Side-chain changes in a minibinder against a Bacteroidales MPN domain

An arginine, with its long aliphatic stem and positive tip, stood in a loop at the binding site of the target, an MPN domain-containing protein from Bacteroidales. A 69-residue minibinder faced the site with two helices and their connecting loop. All structures and binding outcomes described here were computed, and none was measured.

Target sequence: MNTLSFPQITVSYKDADASKRVKIHSSKESYDILKPFYEDCMQHHEECWAMYLNRAGKLLGVSCISRSGIDCTVVDIRIVLQTALVSHASGIILSHNHPSGSTVASTQDNNLTSQLKKGCEAIGIRLLDHIILTEDTYLSYTDEGML

Starting binder: SSQDARDIVIIEYEIAELEKELERMMAISEKEDDEGGERGVRDFWAVKRRLGMLKRRLRFLKRRLRGNQ

Computed backbone of the complex, before any changes:
């Protein structure tokens, strides 16, 4: 026995065809892309999903951050930032739904957004928006001057 | 209050100019590849953020000019 064995940590991202990535230009486009991921929970319970964009504003991927049915105050921003780094994202669009149909941001929503924004700034990633989704409409933090 | 009215006019003008700039940026973004679009996309999101902040300020000033509602 002549070798020491150490845990190896690998990081990978499996990409789709880069030439076919979707650019995101508006909060309405963000809502339209995100809404299908909320199909099973939109009016039932809260989930939190994030979109990751490259420097050209093209969508790299979408990840589920939370499905617990508890509000977004339980979201672990380390997982969001980790996913952004692994995908080589330069921008993040955060989202969650309000089953009640209200687009009013809670204090907990604002605190999460503030924490994630600070985390993004520390590692050179931009929090581009936070979308609150309902069945019929949405609120965009960026459009509302809340970011 | 006359200052609020003057501020509203200035902000409305700035909003209109930024909306024109945003339209120009969208047209450029549709034509560029990933490398060519990176600076444009950074400016694009900055303009969107500025626009949102100005619209929020505009709503506040208009409410203050008309009194408490």
């Amino acid at each position: 026995m002549n070798t020491l064995s150490f845990p190896q940590i690998t990081v990978s991202y499996k990409d789709a065809d880069a030439s076919k990535r979707v650019k995101i230009h508006s909060s309405k486009e963000s809502y339209d892309i995100l809404k299908p991921f909320y199909e099973d929970c939109m009016q039932h319970h809260e989930e939190c999903w994030a979109m990751y964009l490259n420097r050209a504003g093209k969508l790299l991927g979408v990840s589920c951050i939370s499905r617990s049915g508890i509000d977004c105050t339980v979201v672990d921003i380390r997982i969001v930032l980790q996913t952004a780094l692994v995908s080589h994202a330069s921008g993040i669009i955060l989202s969650h739904n309000h089953p009640s149909g209200s687009t009013v941001a809670s204090t907990q929503d604002n605190n999460l957004t503030s924490q994630l924004k600070k985390g993004c700034e520390a590692i050179g990633i931009r929090l581009l928006d936070h979308i609150i989704l309902t069945e019929d409409t949405y609120l965009s933090y960026t459009d509302e001057g809340m970011l | 209050s006359s200052q609020d009215a003057r501020d509203i006019v200035i902000i409305e003008y700035e909003i209109a100019e930024l909306e024109k700039e945003l339209e120009r940026m969208m047209a450029i973004s549709e034509k560029e590849d990933d490398e060519g679009g990176e600076r444009g996309v950074r400016d694009f999101w900055a303009v969107k953020r500025r626009l949102g902040m100005l619209k929020r300020r505009l709503r506040f000033l208009k409410r203050r000019l008309r009194g408490n509602q």

Each variant carried one binder mutation and was compared with the template, meaning the best design up to that point.

If tested, R to A at position 56 was expected to come out level with the template. This second-helix arginine had hydrogen bonded to the backbone of target E144 and rested against target G145. Alanine only grazed them, suggesting that those contacts contributed little.

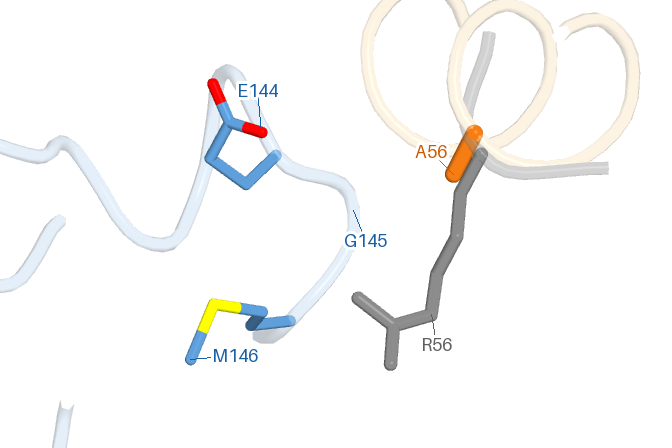
R to A at position 56 near target E144, G145 and M146, with the old side chain gray, the new one orange and target residues blue. The close-ups each come from a single predicted structure, whose polar contacts are dashed; the text goes by what most predictions agree on, which may be fewer bonds.

R to H at position 49 left predicted binding unchanged. The arginine, also in the second helix, had held its positive charge near target R126. Histidine relieved that pairing and hydrogen bonded to target T142 and the backbone of target L128, yet these changes brought no clear benefit.

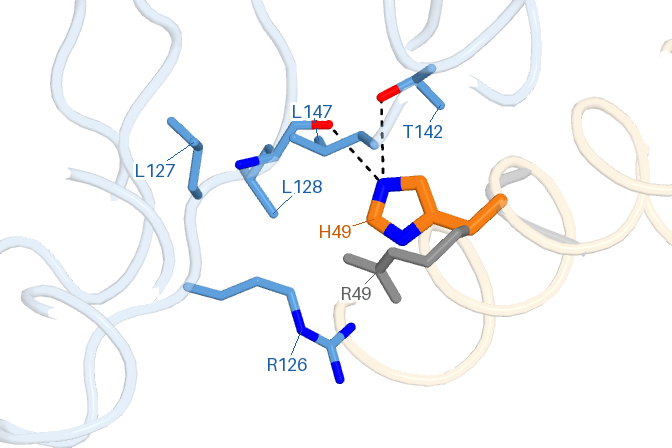
R to H at position 49, with target R126, L128 and T142.

For R to Q at position 49, the prediction was a large rise in binding. Glutamine hydrogen bonded to the target's R126, T142 and the backbone of L127 and L128, and lay against target T142 and L147. Binder V41 also gained a backbone-to-backbone hydrogen bond with target R55. Since histidine had likewise removed the charge, the gain probably reflected how well the flexible amide, both donor and acceptor, fitted these polar groups. This variant became the template.

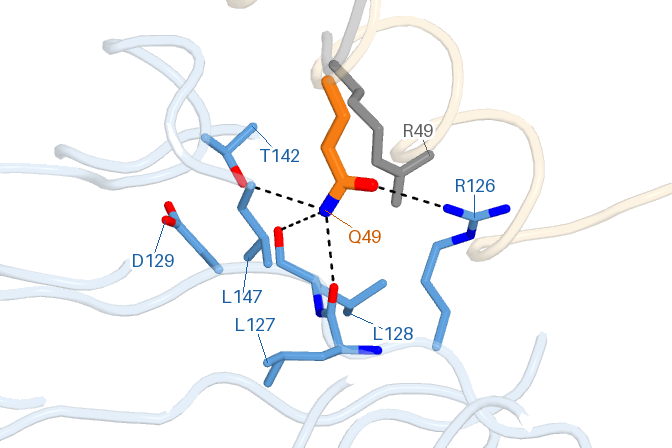
R to Q at position 49, with target R126, L127, L128 and T142.

With D to S at position 34, modelled target engagement was comparable to the template's. The loop aspartate had formed salt bridges with target R21 and K58, whereas serine made no lasting contact. Those bridges appeared dispensable, as ion pairs competing with water often are.

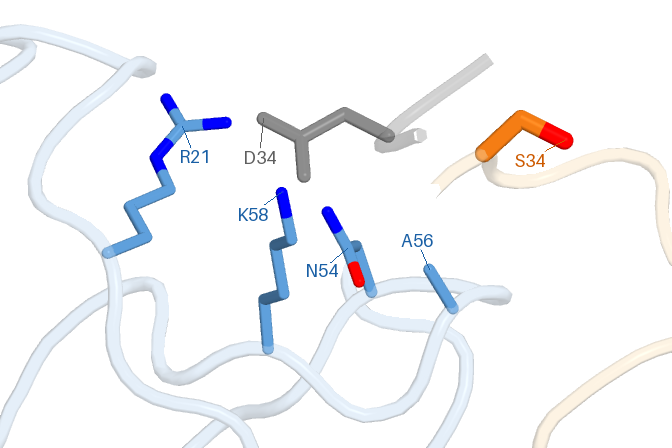
D to S at position 34, with target R21 and K58.

The variant with W to V at position 45 was predicted to bind far more weakly than the template. From the second helix, tryptophan had lain against target I93, L128, D129 and T142. With valine, the binder could not be placed reliably, perhaps because a small branched side chain could not cover that surface.

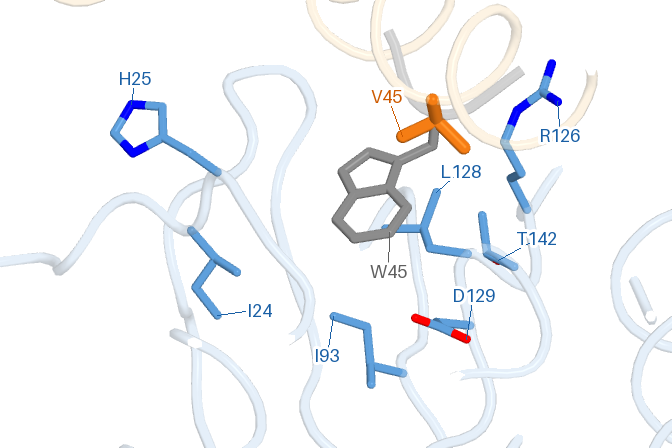
W to V at position 45, with target I93, L128, D129 and T142.

In a test, K to H at position 48 was expected to fall behind the template. The second-helix lysine had hydrogen bonded to the backbone of target H25. Histidine instead touched target T142 and bonded to target D143, while binder Q49 lost its contact with target L147. The new interactions apparently did not repay the losses.

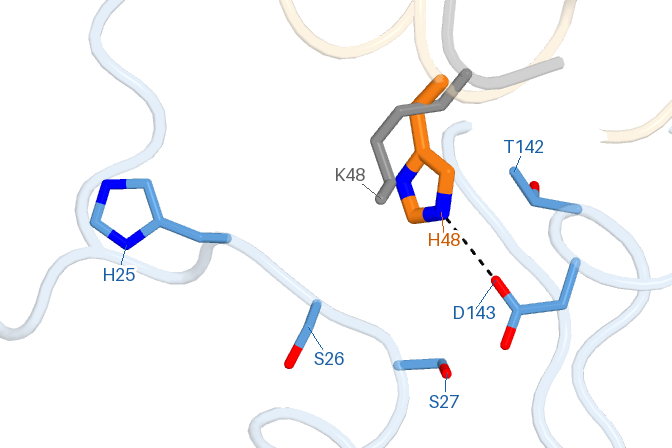
K to H at position 48, with target H25, T142 and D143.

R to V at position 59 made no appreciable difference to computed binding. A salt bridge from the second helix to target E144 disappeared, and valine found no steady partner. As with position 56, contact with target E144 seemed to matter little.

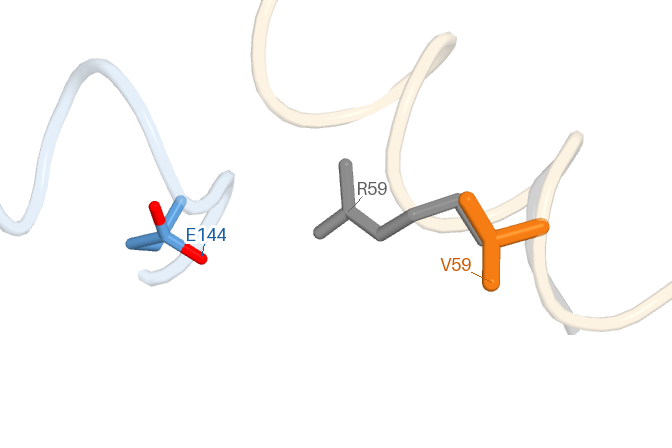
R to V at position 59, with target E144.

The call for Q to Y at position 49 was a steep drop in predicted binding. Tyrosine touched target L147 and bonded to its backbone, but gave up glutamine's hydrogen bonds to target R126, L127, L128 and T142. Binder V41 also lost its backbone bond to target R55. The rigid ring probably could not put a polar group where the amide had been.

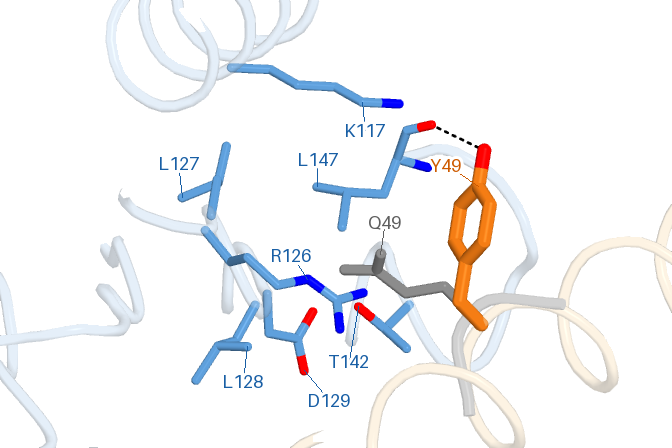
Q to Y at position 49, with target R126, L128, T142 and L147.

After W to M at position 45, modelled engagement was greatly reduced. No dependable binding arrangement replaced the one in which tryptophan met target I93, L128, D129 and T142. Methionine is nonpolar and longer than valine, so the site seemed to need the broad indole ring beyond hydrophobicity alone.

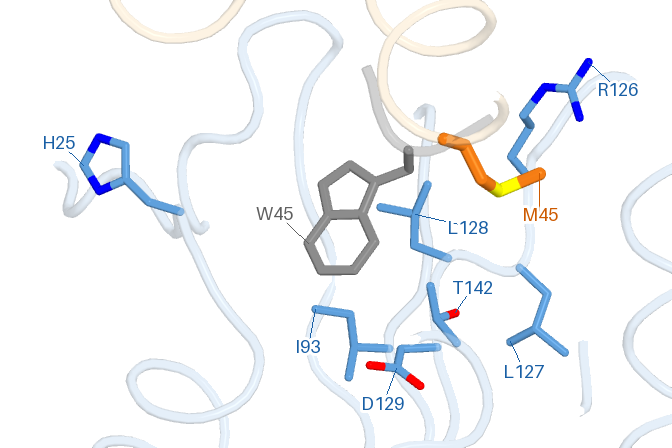
W to M at position 45, with target I93, L128, D129 and T142.

The variant with G to D at position 40 was expected to bind more strongly than the template. The loop glycine had scarcely reached target R55, but aspartate lay against it and formed a salt bridge. Charge pairing plausibly explained the gain, although binder R42 also traded its proximity to target R126 for proximity to target R55. The mutation was carried forward alongside Q49.

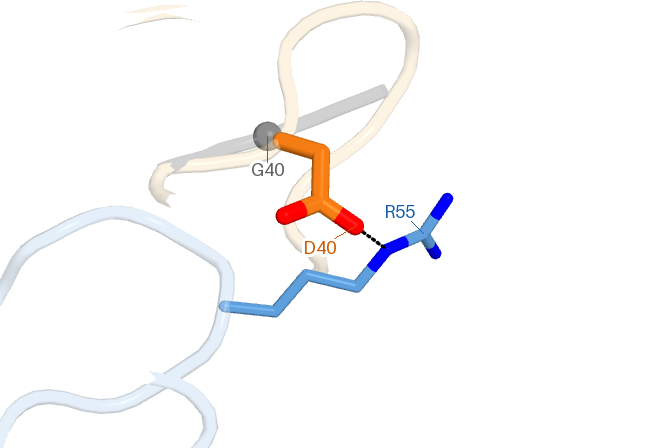
G to D at position 40, with target R55.

If tested, R to F at position 39 was expected to come out ahead of the template. This loop arginine had sat near the similarly charged target K23. Phenylalanine rested on target A56 and bonded through its backbone to target R55, while binder S29, D33 and E35 gained contacts with target H25, K58 and N54, respectively. Reduced repulsion and nonpolar packing may both have helped to seat the loop. F39 joined the template.

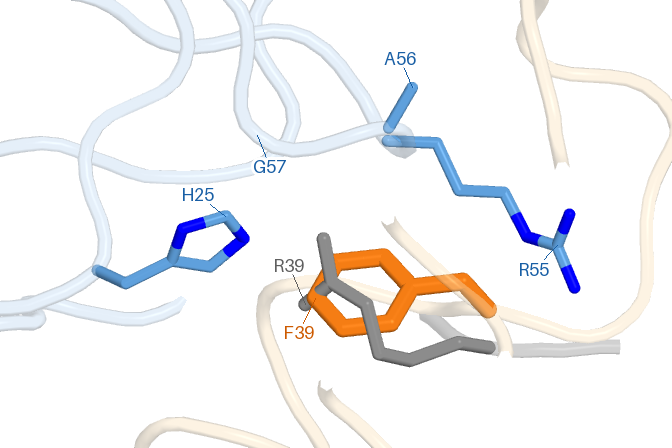
R to F at position 39, with target H25, R55 and A56.

W to K at position 45 severely weakened predicted binding. In this template, tryptophan contacted target H25, S26, L128, D129 and T142, whereas lysine yielded no trustworthy model of the complex. Even with target D129 nearby, a slender charged chain seemed no substitute for the ring.

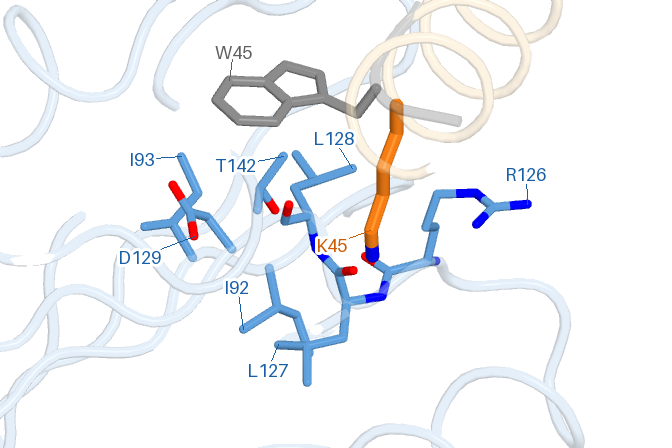
W to K at position 45, laid onto the earlier design's pose, with target I93, L128, D129 and T142.

For R to F at position 56, predicted binding was flat. The hydrogen bond to the backbone of target E144 was lost, and the ring merely brushed that residue. Together with the alanine result, this suggested a position tolerant of very different sizes.

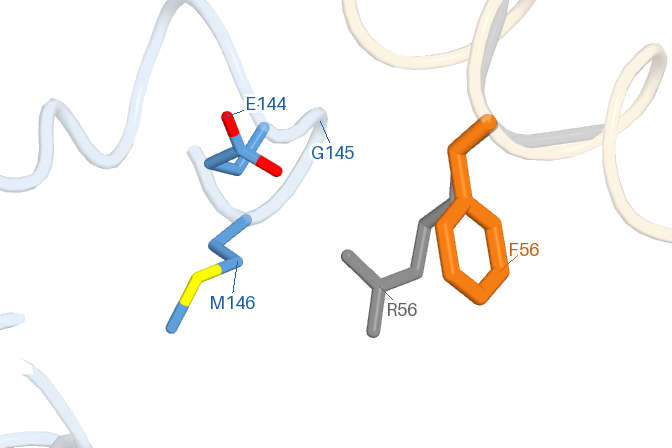
R to F at position 56, with target E144, G145 and M146.

With D to E at position 33, computed engagement stayed close to the template's. This loop residue lost its salt bridge to target K58 but still bonded to it through the binder backbone, an interaction that requires no particular side chain.

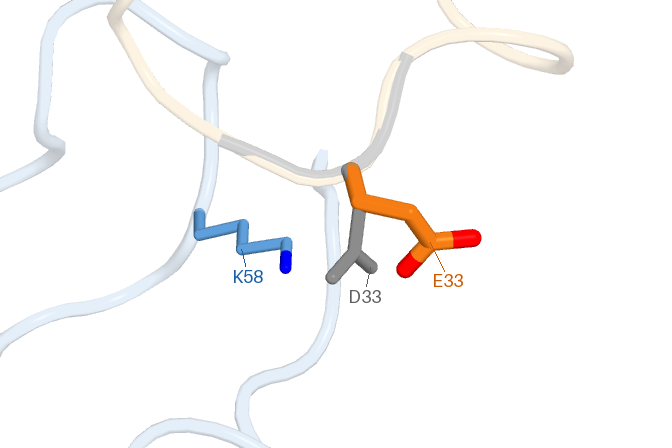
D to E at position 33, with target K58.

The variant with N to E at position 68 was predicted to bind on par with the template. At the far end of the second helix, neither residue kept contact with the target, so the added charge presumably had little to act on.

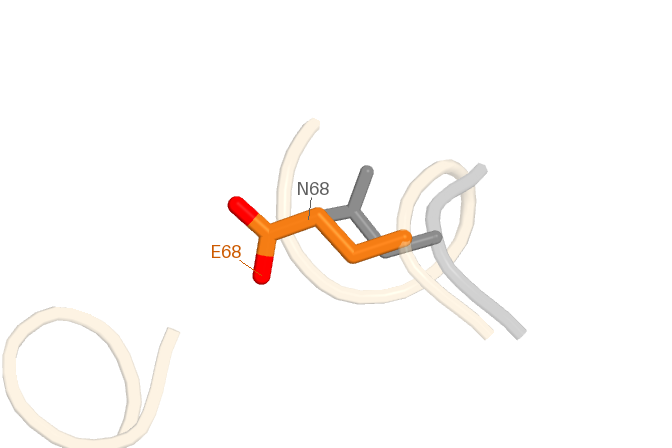
N to E at position 68, with no target residue close enough to draw.

In a test, F to Y at position 39 was expected to finish level with the template. Both rings rested on target A56, and the backbone bond to target R55 persisted. The extra hydroxyl appeared to be tolerated without adding much.

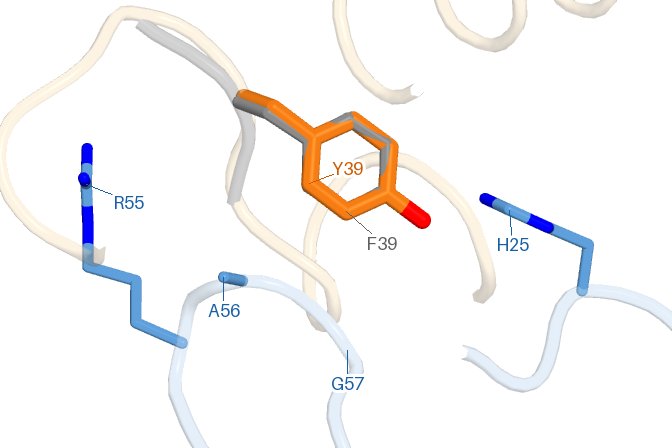
F to Y at position 39, with target H25, R55 and A56.

V to L at position 47 left modelled binding essentially as it was. Although flanked by interface positions in the second helix, neither side chain steadily touched the target, which probably made the added bulk irrelevant.

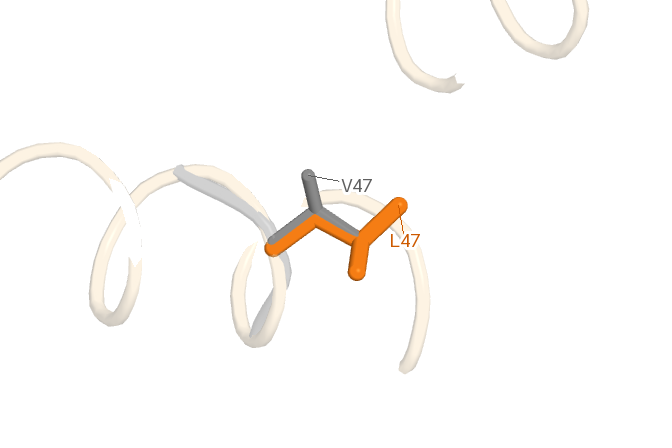
V to L at position 47, with no target residue near enough to show.

The prediction for R to Q at position 42 was little change in binding. Glutamine removed a second-helix positive charge near target R55, kept the contacts with target S90, G124 and R126, and added a bond to the target's S90 backbone and packing against target I125. The contacts did not explain why this brought no gain.

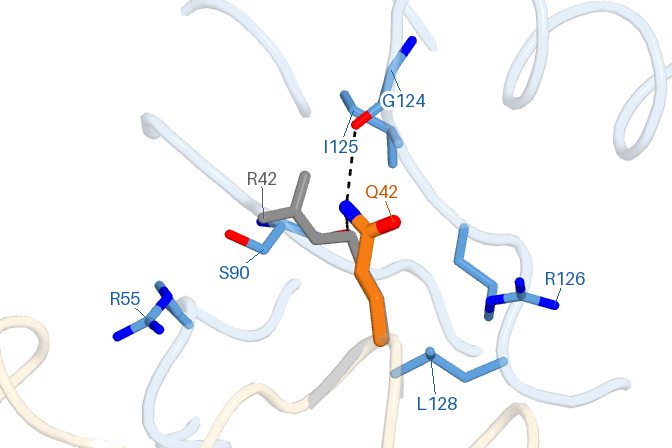
R to Q at position 42, with target R55, S90, G124, I125 and R126.

After M to Q at position 26, predicted engagement was similar to the template's. Both side chains reached from the first helix to lie against target H25, suggesting that similar length sufficed despite the change in polarity.

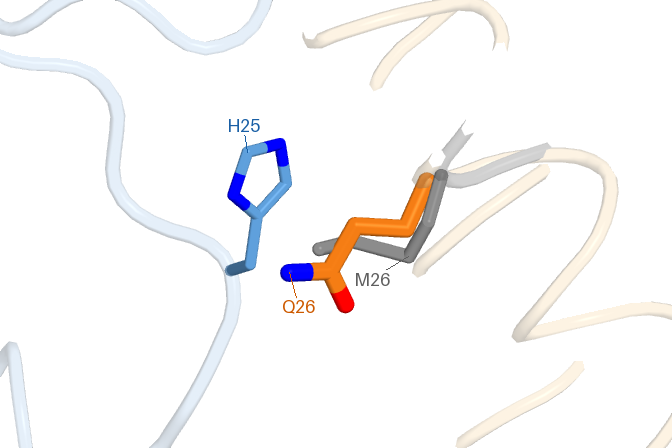
M to Q at position 26, with target H25.

The best design overall combined R to Q at position 49, G to D at position 40 and R to F at position 39. It ranked far above the starting binder in predicted binding, and its interface was modelled with confidence.

Final binder: SSQDARDIVIIEYEIAELEKELERMMAISEKEDDEGGEFDVRDFWAVKQRLGMLKRRLRFLKRRLRGNQ

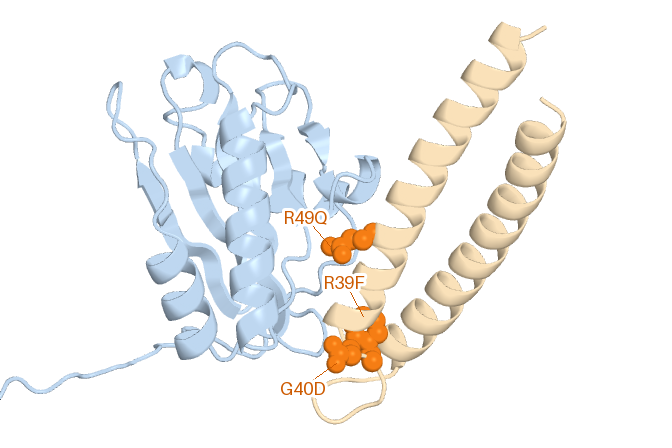
The final complex, with the target pale blue, the binder pale orange and the side chains that differ from the start as orange spheres.

The predictions favored a binder whose second helix presented tryptophan at position 45 to the surface around target L128, D129 and T142, and glutamine at position 49 to target R126 and the adjoining backbone. Lysine was preferred to histidine at position 48. In the binder loop, they favored aspartate at position 40, paired with target R55, and an aromatic ring, F or Y, at position 39 against target A56. Binder positions 26, 33, 34, 42, 47, 56, 59 and 68 tolerated the individual mutations tried, even when a salt bridge was lost. The choices to avoid were arginine at position 39, arginine, histidine or tyrosine at position 49, and smaller aliphatic or charged replacements for the tryptophan at position 45.